The target is the beta-sandwich domain of the ATP synthase delta/epsilon subunit from Gleimia.

Target sequence: MKTANMLQVEVVTRKAQLWSGNATSVVVPAADGDLGILPKREPILAVLRAGTIRLDSESEGRLEFQVTGGFVSVDADFVTVVAEDGHML

The binder is a nanobody, with starting sequence: DVQLVESGGGLVQPGGSLRLSCAASGRTRPILTMGWFRQAPGKEREFVVAIDIFGRIHDAVSLEGRFTISRDNAKNTVYLQINSLRPEDTAVYYCASSFRLHFYSTLSESDFDYWGQGTLVTVSS

Folding the sequences together gives this model.
């Protein structure tokens, strides 16, 4: 059964909500190295450097976003990226 | 779930000021927008003002700058300074929160997911 192994993801910037949806994985450019996020992860709040967010979406394939920094919050399979600026690639 | 607790209401004379606060607890994911609505006796609840995690302010156009909102993101707390109070400002003031950013200038009840129980502001001589 594959019904419960999804992350609920939001990628937001000051100017726009870049994407909202479900994903099987997210990789973010954390300040001290890329951080991979899978379902069932322990909670984390991490600072992001400028770089690329990558995710494997449930329905839209692999998506990438360029961001200028910010933070990621992970808890209970919710992943929220909050960045000052960015765009979908 | 998110709990929102308002405080700071009370009885005040016309021309006076009050500062309301609303503290959010109960969730660890970021609350991206917090704001205030009010409901006067016999009236529908109306939008007053909101602020997002980036500091963008949404306000009802007719408030004439008398309502100032600020936010402490670390405490998940929002504050509403109400100045030059008038009798028509008498209402129950409700805190509301959302996990989304909003890009319209004026917001509605459907833009918010969680609500406090309200704090009463009475403006009378």
């Amino acid at each position: 059964m594959k019904t419960a192994n999804m992350l609920q993801v939001e990628v937001v910037t000051r100017k726009a909500q870049l994407w909202s949806g479900n994903a099987t994985s997210v990789v973010v450019p954390a300040a001290d190295g890329d951080l991979g996020i899978l379902p069932k992860r322990e909670p984390i709040l991490a600072v992001l450097r400028a770089g690329t967010i990558r995710l494997d979406s449930e329905s839209e394939g692999r998506l990438e976003f360029q961001v200028t920094g910010g933070f990621v919050s992970v808890d209970a399979d919710f992943v929220t990226v909050v960045a000052e600026d960015g765009h979908m690639l | 779930d998110v709990q929102l607790v308002e405080s700071g209401g009370g009885l005040v004379q016309p021309g006076g000021s009050l500062r309301l606060s609303c503290a959010a607890s109960g969730r660890t994911r970021p609350i991206l927008t917090m704001g205030w609505f009010r409901q006067a006796p016999g009236k529908e609840r109306e939008f007053v003002v909101a602020i997002d995690i980036f500091g963008r302010i949404h306000d009802a156009v007719s408030l004439e700058g008398r309502f100032t909102i600020s936010r402490d993101n670390a405490k998940n707390t929002v504050y509403l300074q109400i100045n030059s109070l008038r009798p028509e400002d008498t209402a129950v003031y409700y805190c509301a929160s959302s996990f989304r950013l909003h890009f319209y200038s004026t917001l509605s009840e459907s833009d918010f997911d969680y609500w406090g129980q309200g704090t009463l502001v009475t403006v009378s001589s």

The site is a patch of strands bearing the target's Val12, Phe71, Phe78 and Val82, mixed with polar residues and bordered by a loop at Arg14 and Lys15. Numbering runs sequentially along each chain, without an antibody scheme. Every structure and outcome here is predicted, not measured. Each trial mutates the incumbent, the best binder so far, and is compared with it.

## Trial 1: Positions 29, 53 and 54

The form combining Arg29 to Trp, Ile53 to Trp and Phe54 to Ile is predicted to grip far less tightly. Originally, Arg29 in CDR1 rests on target Phe78, while in CDR2 Ile53 meets target Phe71 and Phe54 covers target Thr13, Arg14 and Val82 through Glu84. The variant has no reliable pose, and the three effects cannot be separated.

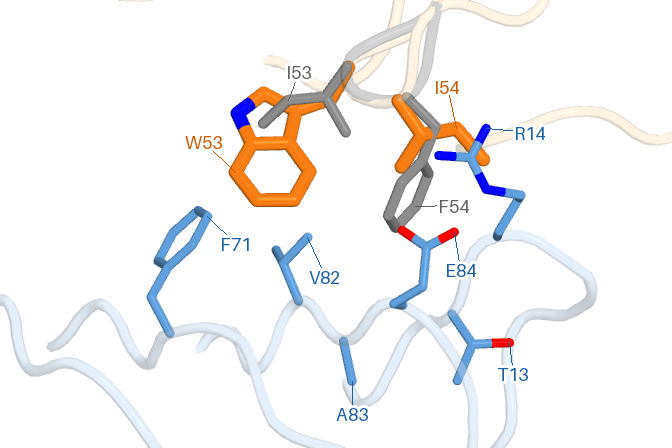
Phe54 to Ile and Ile53 to Trp, overlaid on the incumbent's pose near target Arg14, Phe71 and Val82, with old side chains gray, new ones orange and target residues blue. In every panel, a dashed line is a polar contact in that particular model; a bond that most other predictions lack is treated as absent in the text.

## Trial 2: Position 30

Predicted binding after Pro30 to Asn is sharply reduced. This CDR1 proline lies against target Ser73 and Thr80; with asparagine, the binder cannot be placed confidently. A polar amide may be a poor substitute for the nonpolar ring.

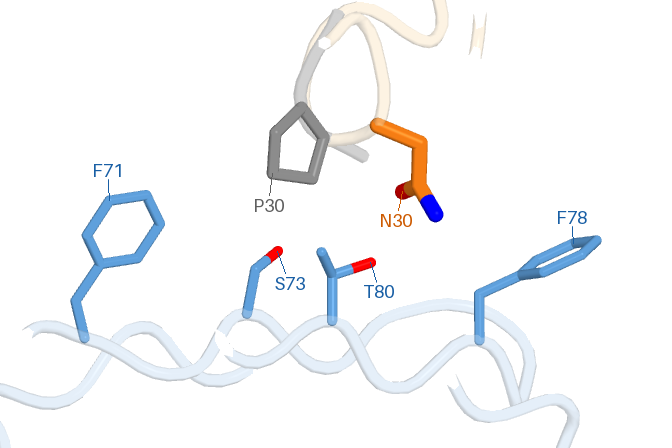
Pro30 to Asn, overlaid on the incumbent's pose near target Ser73 and Thr80.

## Trial 3: Positions 30, 103 and 113

The computed call for Pro30 to Ile, Phe103 to Arg and Asp113 to Ala together is a loss. In CDR3, Phe103 lies on target Lys15 and Ala16, whereas Asp113 has no steady partner. The variant's pose is uncertain, leaving the cause open.

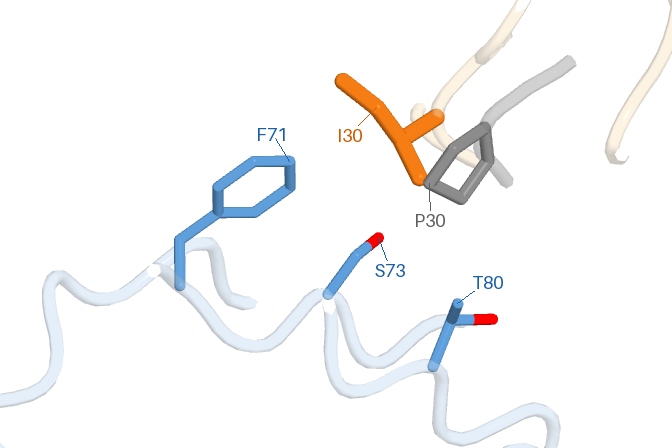
Pro30 to Ile beside target Phe71, Ser73 and Thr80.

## Trial 4: Position 103

The Phe103 to Arg variant is a weaker predicted binder than the incumbent. It too lacks a dependable pose, so this mutation could account for the previous loss. Arginine removes the ring and would bring positive charge near target Arg14 and Lys15, probably a poor match.

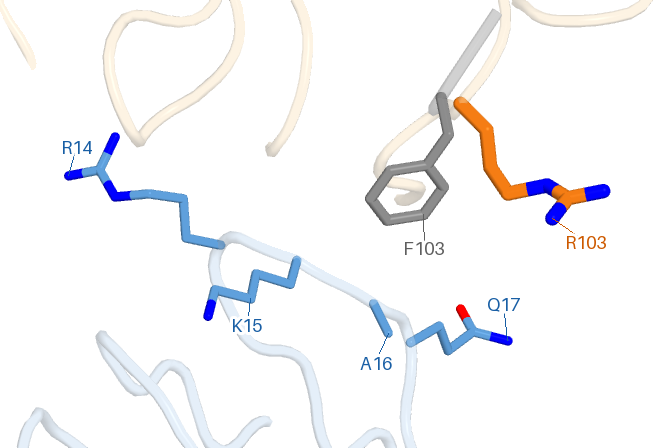
Phe103 to Arg, overlaid on the incumbent's pose near target Arg14 through Gln17.

## Trial 5: Position 30

With Pro30 to Arg in place, predicted binding falls steeply. No clear pose emerges. A long, charged side chain seems ill suited to proline's seat on target Ser73 and Thr80.

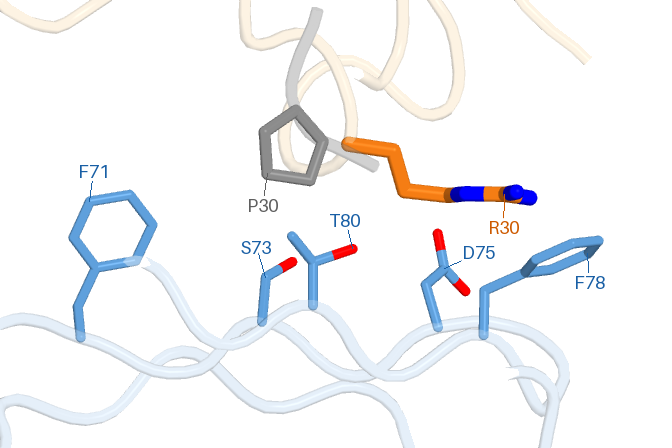
Pro30 to Arg among target Ser73, Asp75, Phe78 and Thr80.

## Trial 6: Position 103

On trying Phe103 to Tyr, modelled binding rises. The ring still lies on target Lys15 and Ala16, and the residue now hydrogen-bonds to the backbone of target Thr13, Ala16 and Gln17. The added hydroxyl apparently supplies polar anchoring without sacrificing packing. This variant becomes the incumbent.

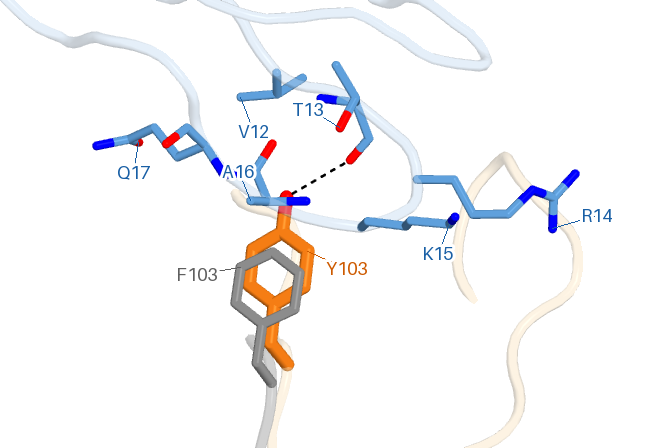
Phe103 to Tyr beside target Val12 through Gln17.

## Trial 7: Positions 29, 54 and 99

The form carrying Arg29 to Val, Phe54 to Asp and Phe99 to Asn is expected to grip much less tightly. In the incumbent, Arg29 now forms a salt bridge with target Glu10, which Phe99 of CDR3 only grazes. The variant, with no settled pose, lacks both that positive charge and the Phe54 ring; either could matter.

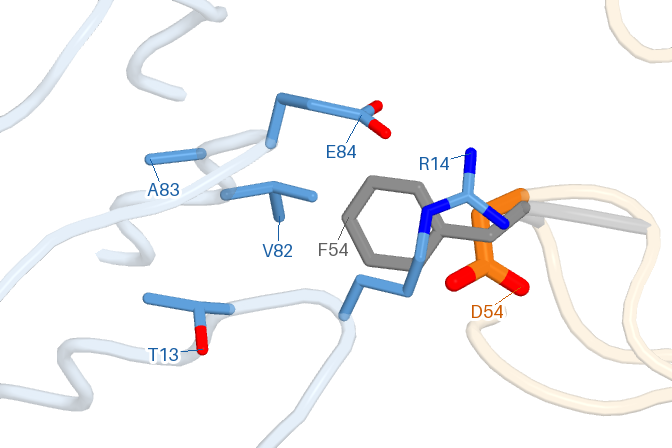
Phe54 to Asp, overlaid on the incumbent's pose near target Arg14 and Val82.

## Trial 8: Positions 29, 30 and 54

After Arg29 to Gly, Pro30 to Ile and Phe54 to Gln, predicted binding is greatly reduced. Glycine cannot pair with target Glu10, and glutamine offers no ring to target Arg14 and Val82. Without a trustworthy pose, the part played by Ile30 is unclear.

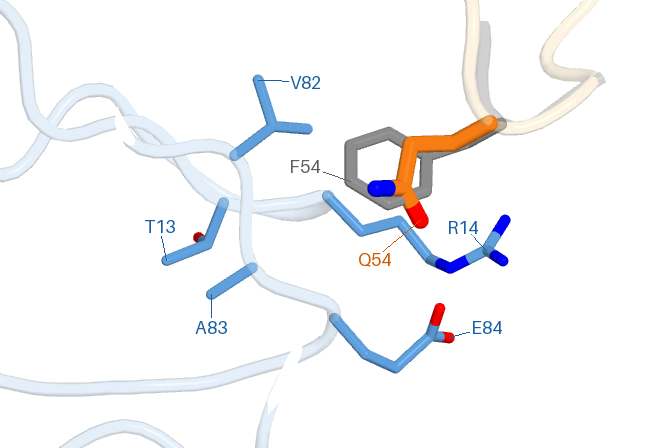
Phe54 to Gln, overlaid on the incumbent's pose near target Arg14 and Val82.

## Trial 9: Position 30

The computed call for Pro30 to Gln is a large loss. Like asparagine and arginine, glutamine leaves the pose unresolved. The surface at target Ser73 and Thr80 seems to prefer nonpolar packing despite its hydroxyls, though proline's rigidity may also count.

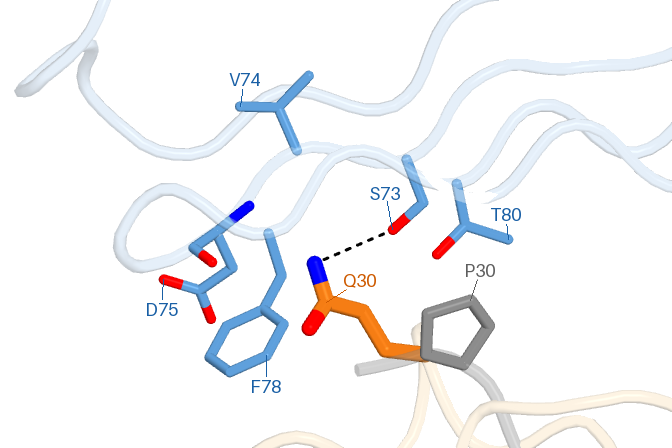
Pro30 to Gln near target Ser73, Phe78 and Thr80.

## Trial 10: Position 28

The Thr28 to Gly variant is a stronger predicted binder than the incumbent. Threonine in CDR1 only brushes target Asp75, whereas glycine hydrogen-bonds to it through the binder's backbone. Shedding the side chain may let the loop bend or approach more closely. Gly28 is carried forward.

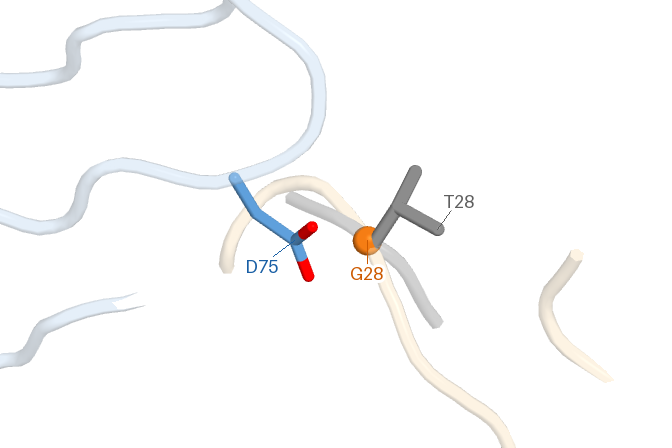
Thr28 to Gly beside target Asp75.

## Trial 11: Position 103

With Tyr103 to Phe in place, predicted binding falls. The ring keeps target Lys15 and Ala16 but loses its contact with Gln17 and the hydrogen bonds to the target backbone. This reversal supports a role for the hydroxyl, and tyrosine stays.

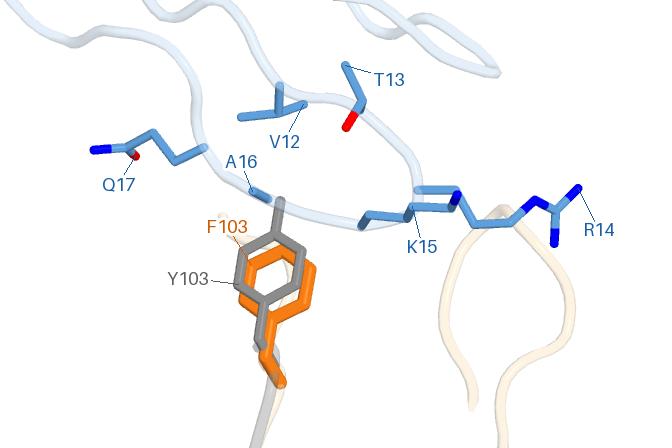
Tyr103 to Phe beside target Val12 through Gln17.

## Trial 12: Positions 30, 101 and 104

On trying Pro30 to Ile, Leu101 to Val and Tyr104 to Arg, modelled binding rises. Isoleucine keeps target Ser73 and Thr80 and also reaches Phe71, a natural hydrophobic partner. In CDR3, Val101 only skims target Val12, where leucine packed, and neither residue at 104 makes steady contact.

Elsewhere, binder Arg27 gains a salt bridge with target Asp75, Arg29 recovers its bridge to Glu10, absent in the incumbent, and binder Leu32 moves from target Val82 to Thr80. No mutation can be credited alone, and all three are carried forward.

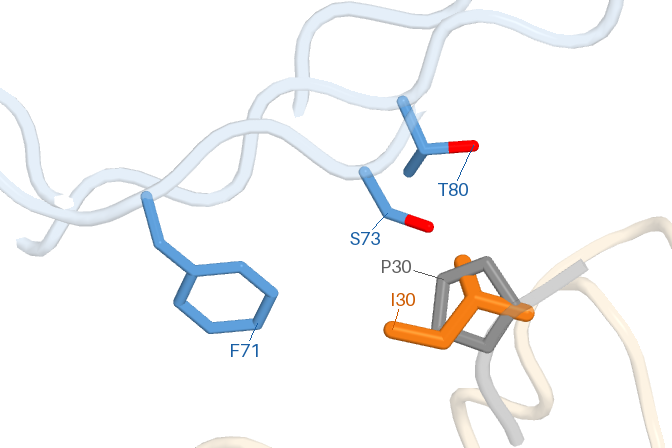
Pro30 to Ile against target Phe71, Ser73 and Thr80.

## Trial 13: Position 54

The Phe54 to Asp form is predicted to grip far less tightly. Phenylalanine now spans target Val12, Thr13, Arg14, Val82 and Ala83, with a backbone hydrogen bond to Arg14. Aspartate yields no reliable pose; any attraction to Arg14 seems unable to replace the broad nonpolar contact.

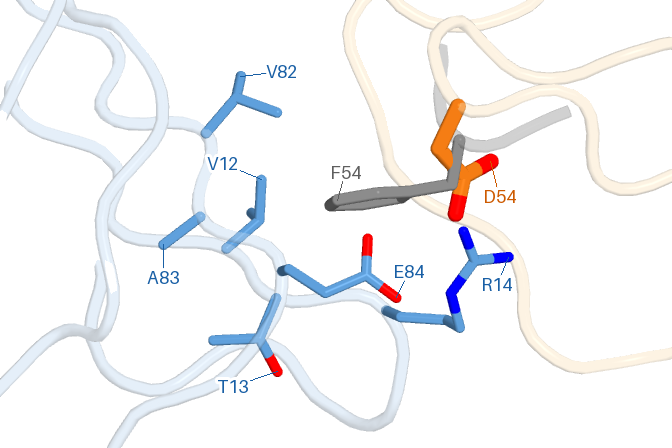
Phe54 to Asp, overlaid on the incumbent's pose near target Val12, Arg14 and Val82.

## Trial 14: Position 54

Predicted binding after Phe54 to Leu is sharply reduced. Leucine remains hydrophobic, yet the binder cannot be placed confidently. The surface between target Arg14 and Val82 probably needs the ring's size and flat shape as well.

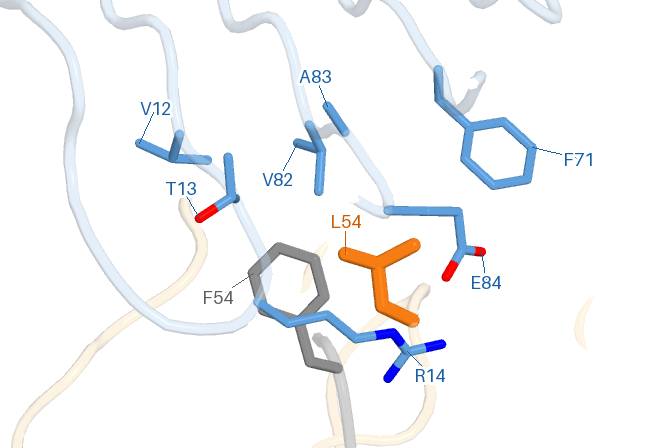
Phe54 to Leu among target Val12, Arg14, Phe71 and Val82.

## Trial 15: Positions 30, 53 and 54

The computed call for Ile30 to Glu, Ile53 to Phe and Phe54 to Leu is a large loss. Both isoleucines had touched target Phe71, with Ile53 also on Val82. The pose is uncertain, and a ring at 53 does not rescue this combination. Leu54 alone is already costly, obscuring the other effects.

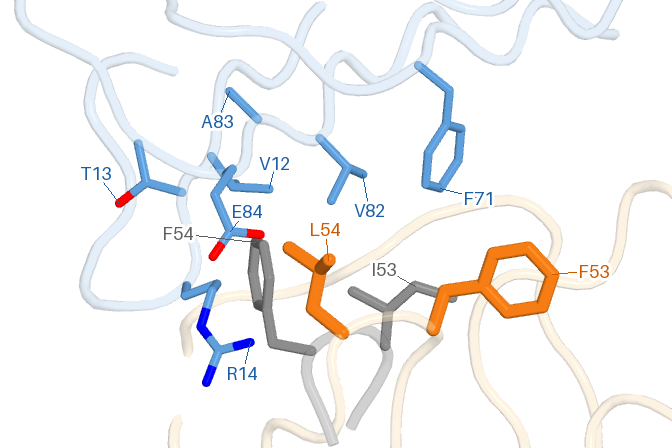
Phe54 to Leu and Ile53 to Phe near target Arg14, Phe71 and Val82.

## Trial 16: Position 29

The Arg29 to Ser variant is a much weaker predicted binder than the incumbent. Serine still touches target Phe78, and binder Arg27 adds packing on target Asp75, but the salt bridge to Glu10 disappears. Arginine's charge and reach therefore appear important.

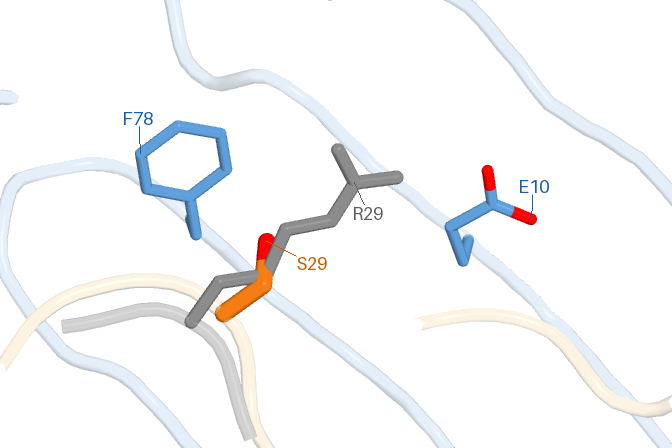
Arg29 to Ser beside target Glu10 and Phe78.

## Trial 17: Positions 27, 32 and 99

With Arg27 to Gly, Leu32 to Glu and Phe99 to Val in place, predicted binding falls steeply. Gly27 gives up the salt bridge to target Asp75. Glu32 replaces packing on target Thr80 with a like charge near target Glu10, which position 99 still only grazes. The binder's Gly28 hydrogen bond and Arg29 salt bridge also vanish, suggesting a disturbance across CDR1.

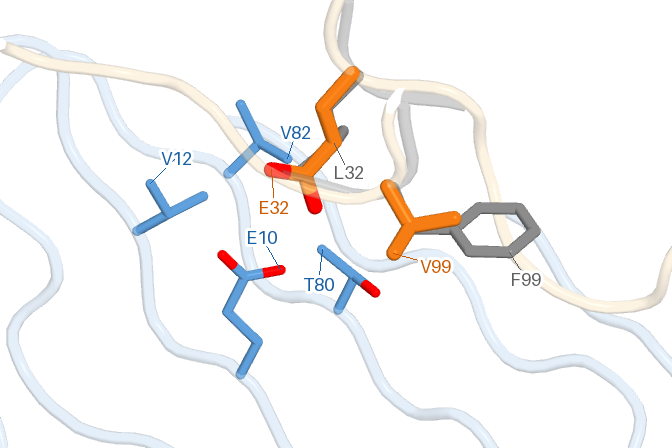
Leu32 to Glu and Phe99 to Val near target Glu10, Val12, Thr80 and Val82.

## Trial 18: Positions 29, 32 and 103

On trying Arg29 to Thr, Leu32 to Phe and Tyr103 to Ser, modelled binding drops heavily. No clear pose emerges. Threonine cannot form the bridge to target Glu10, and serine lacks tyrosine's ring and reach. The effect of enlarging the residue on target Thr80 cannot be isolated.

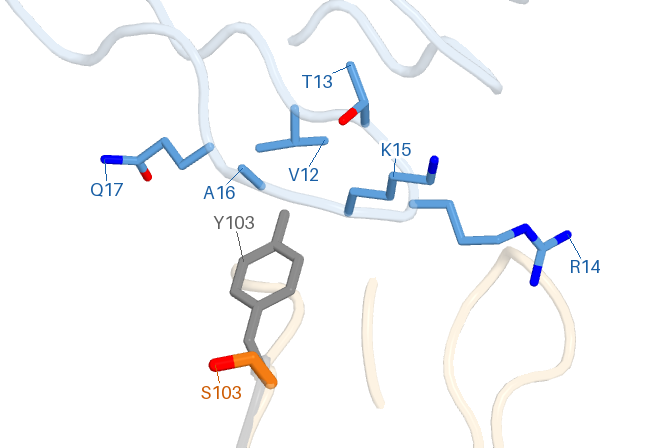
Tyr103 to Ser, overlaid on the incumbent's pose near target Val12 through Gln17.

## Trial 19: Position 103

The Tyr103 to Asn form is expected to grip much less tightly. Asparagine hydrogen-bonds to the backbone of target Lys15, but tyrosine's own bonds and packing are gone, and binder Leu32 shifts from target Thr80 to Val12. Polarity without the ring appears insufficient.

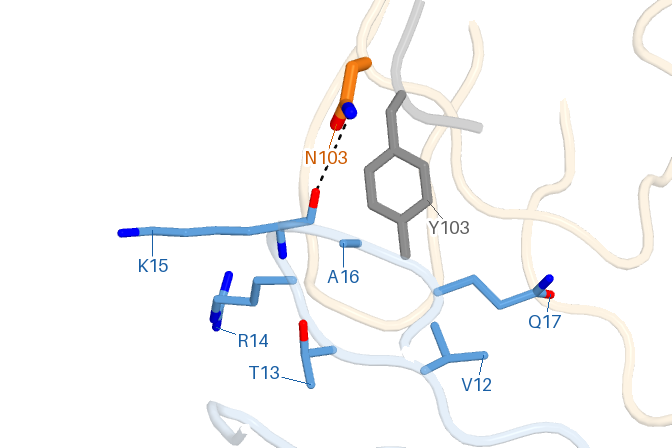
Tyr103 to Asn beside target Val12 through Gln17.

## What the target asks of a binder

The best design comes from trial 12 and carries Thr28 to Gly, Pro30 to Ile, Leu101 to Val, Phe103 to Tyr and Tyr104 to Arg. It is predicted, with a confident interface, to bind far better than the start.

Final sequence: DVQLVESGGGLVQPGGSLRLSCAASGRGRIILTMGWFRQAPGKEREFVVAIDIFGRIHDAVSLEGRFTISRDNAKNTVYLQINSLRPEDTAVYYCASSFRVHYRSTLSESDFDYWGQGTLVTVSS

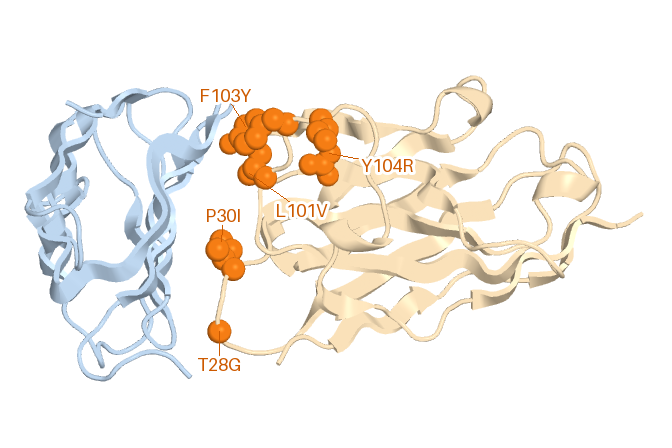
The final complex, with the target pale blue, the binder pale orange and side chains differing from the start as orange spheres.

The predictions favor two aromatic anchors on the binder: Phe54 across target Arg14 and Val82, and Tyr103 packing on target Lys15 through Gln17 while hydrogen-bonding to the backbone. In CDR1 they favor Arg29 opposite target Glu10 and Gly28 at target Asp75. Binder Ile30, Leu32 and Ile53 supply nonpolar packing around target Phe71 and Thr80, while binder Arg27 pairs with target Asp75 and Arg56 bonds to the target's Arg14 backbone, though none of these five is tested alone.

The predictions disfavor losing the ring at binder position 54 or 103, a short neutral residue at 29, polar or charged residues at 30 and, less certainly, negative charge near target Glu10.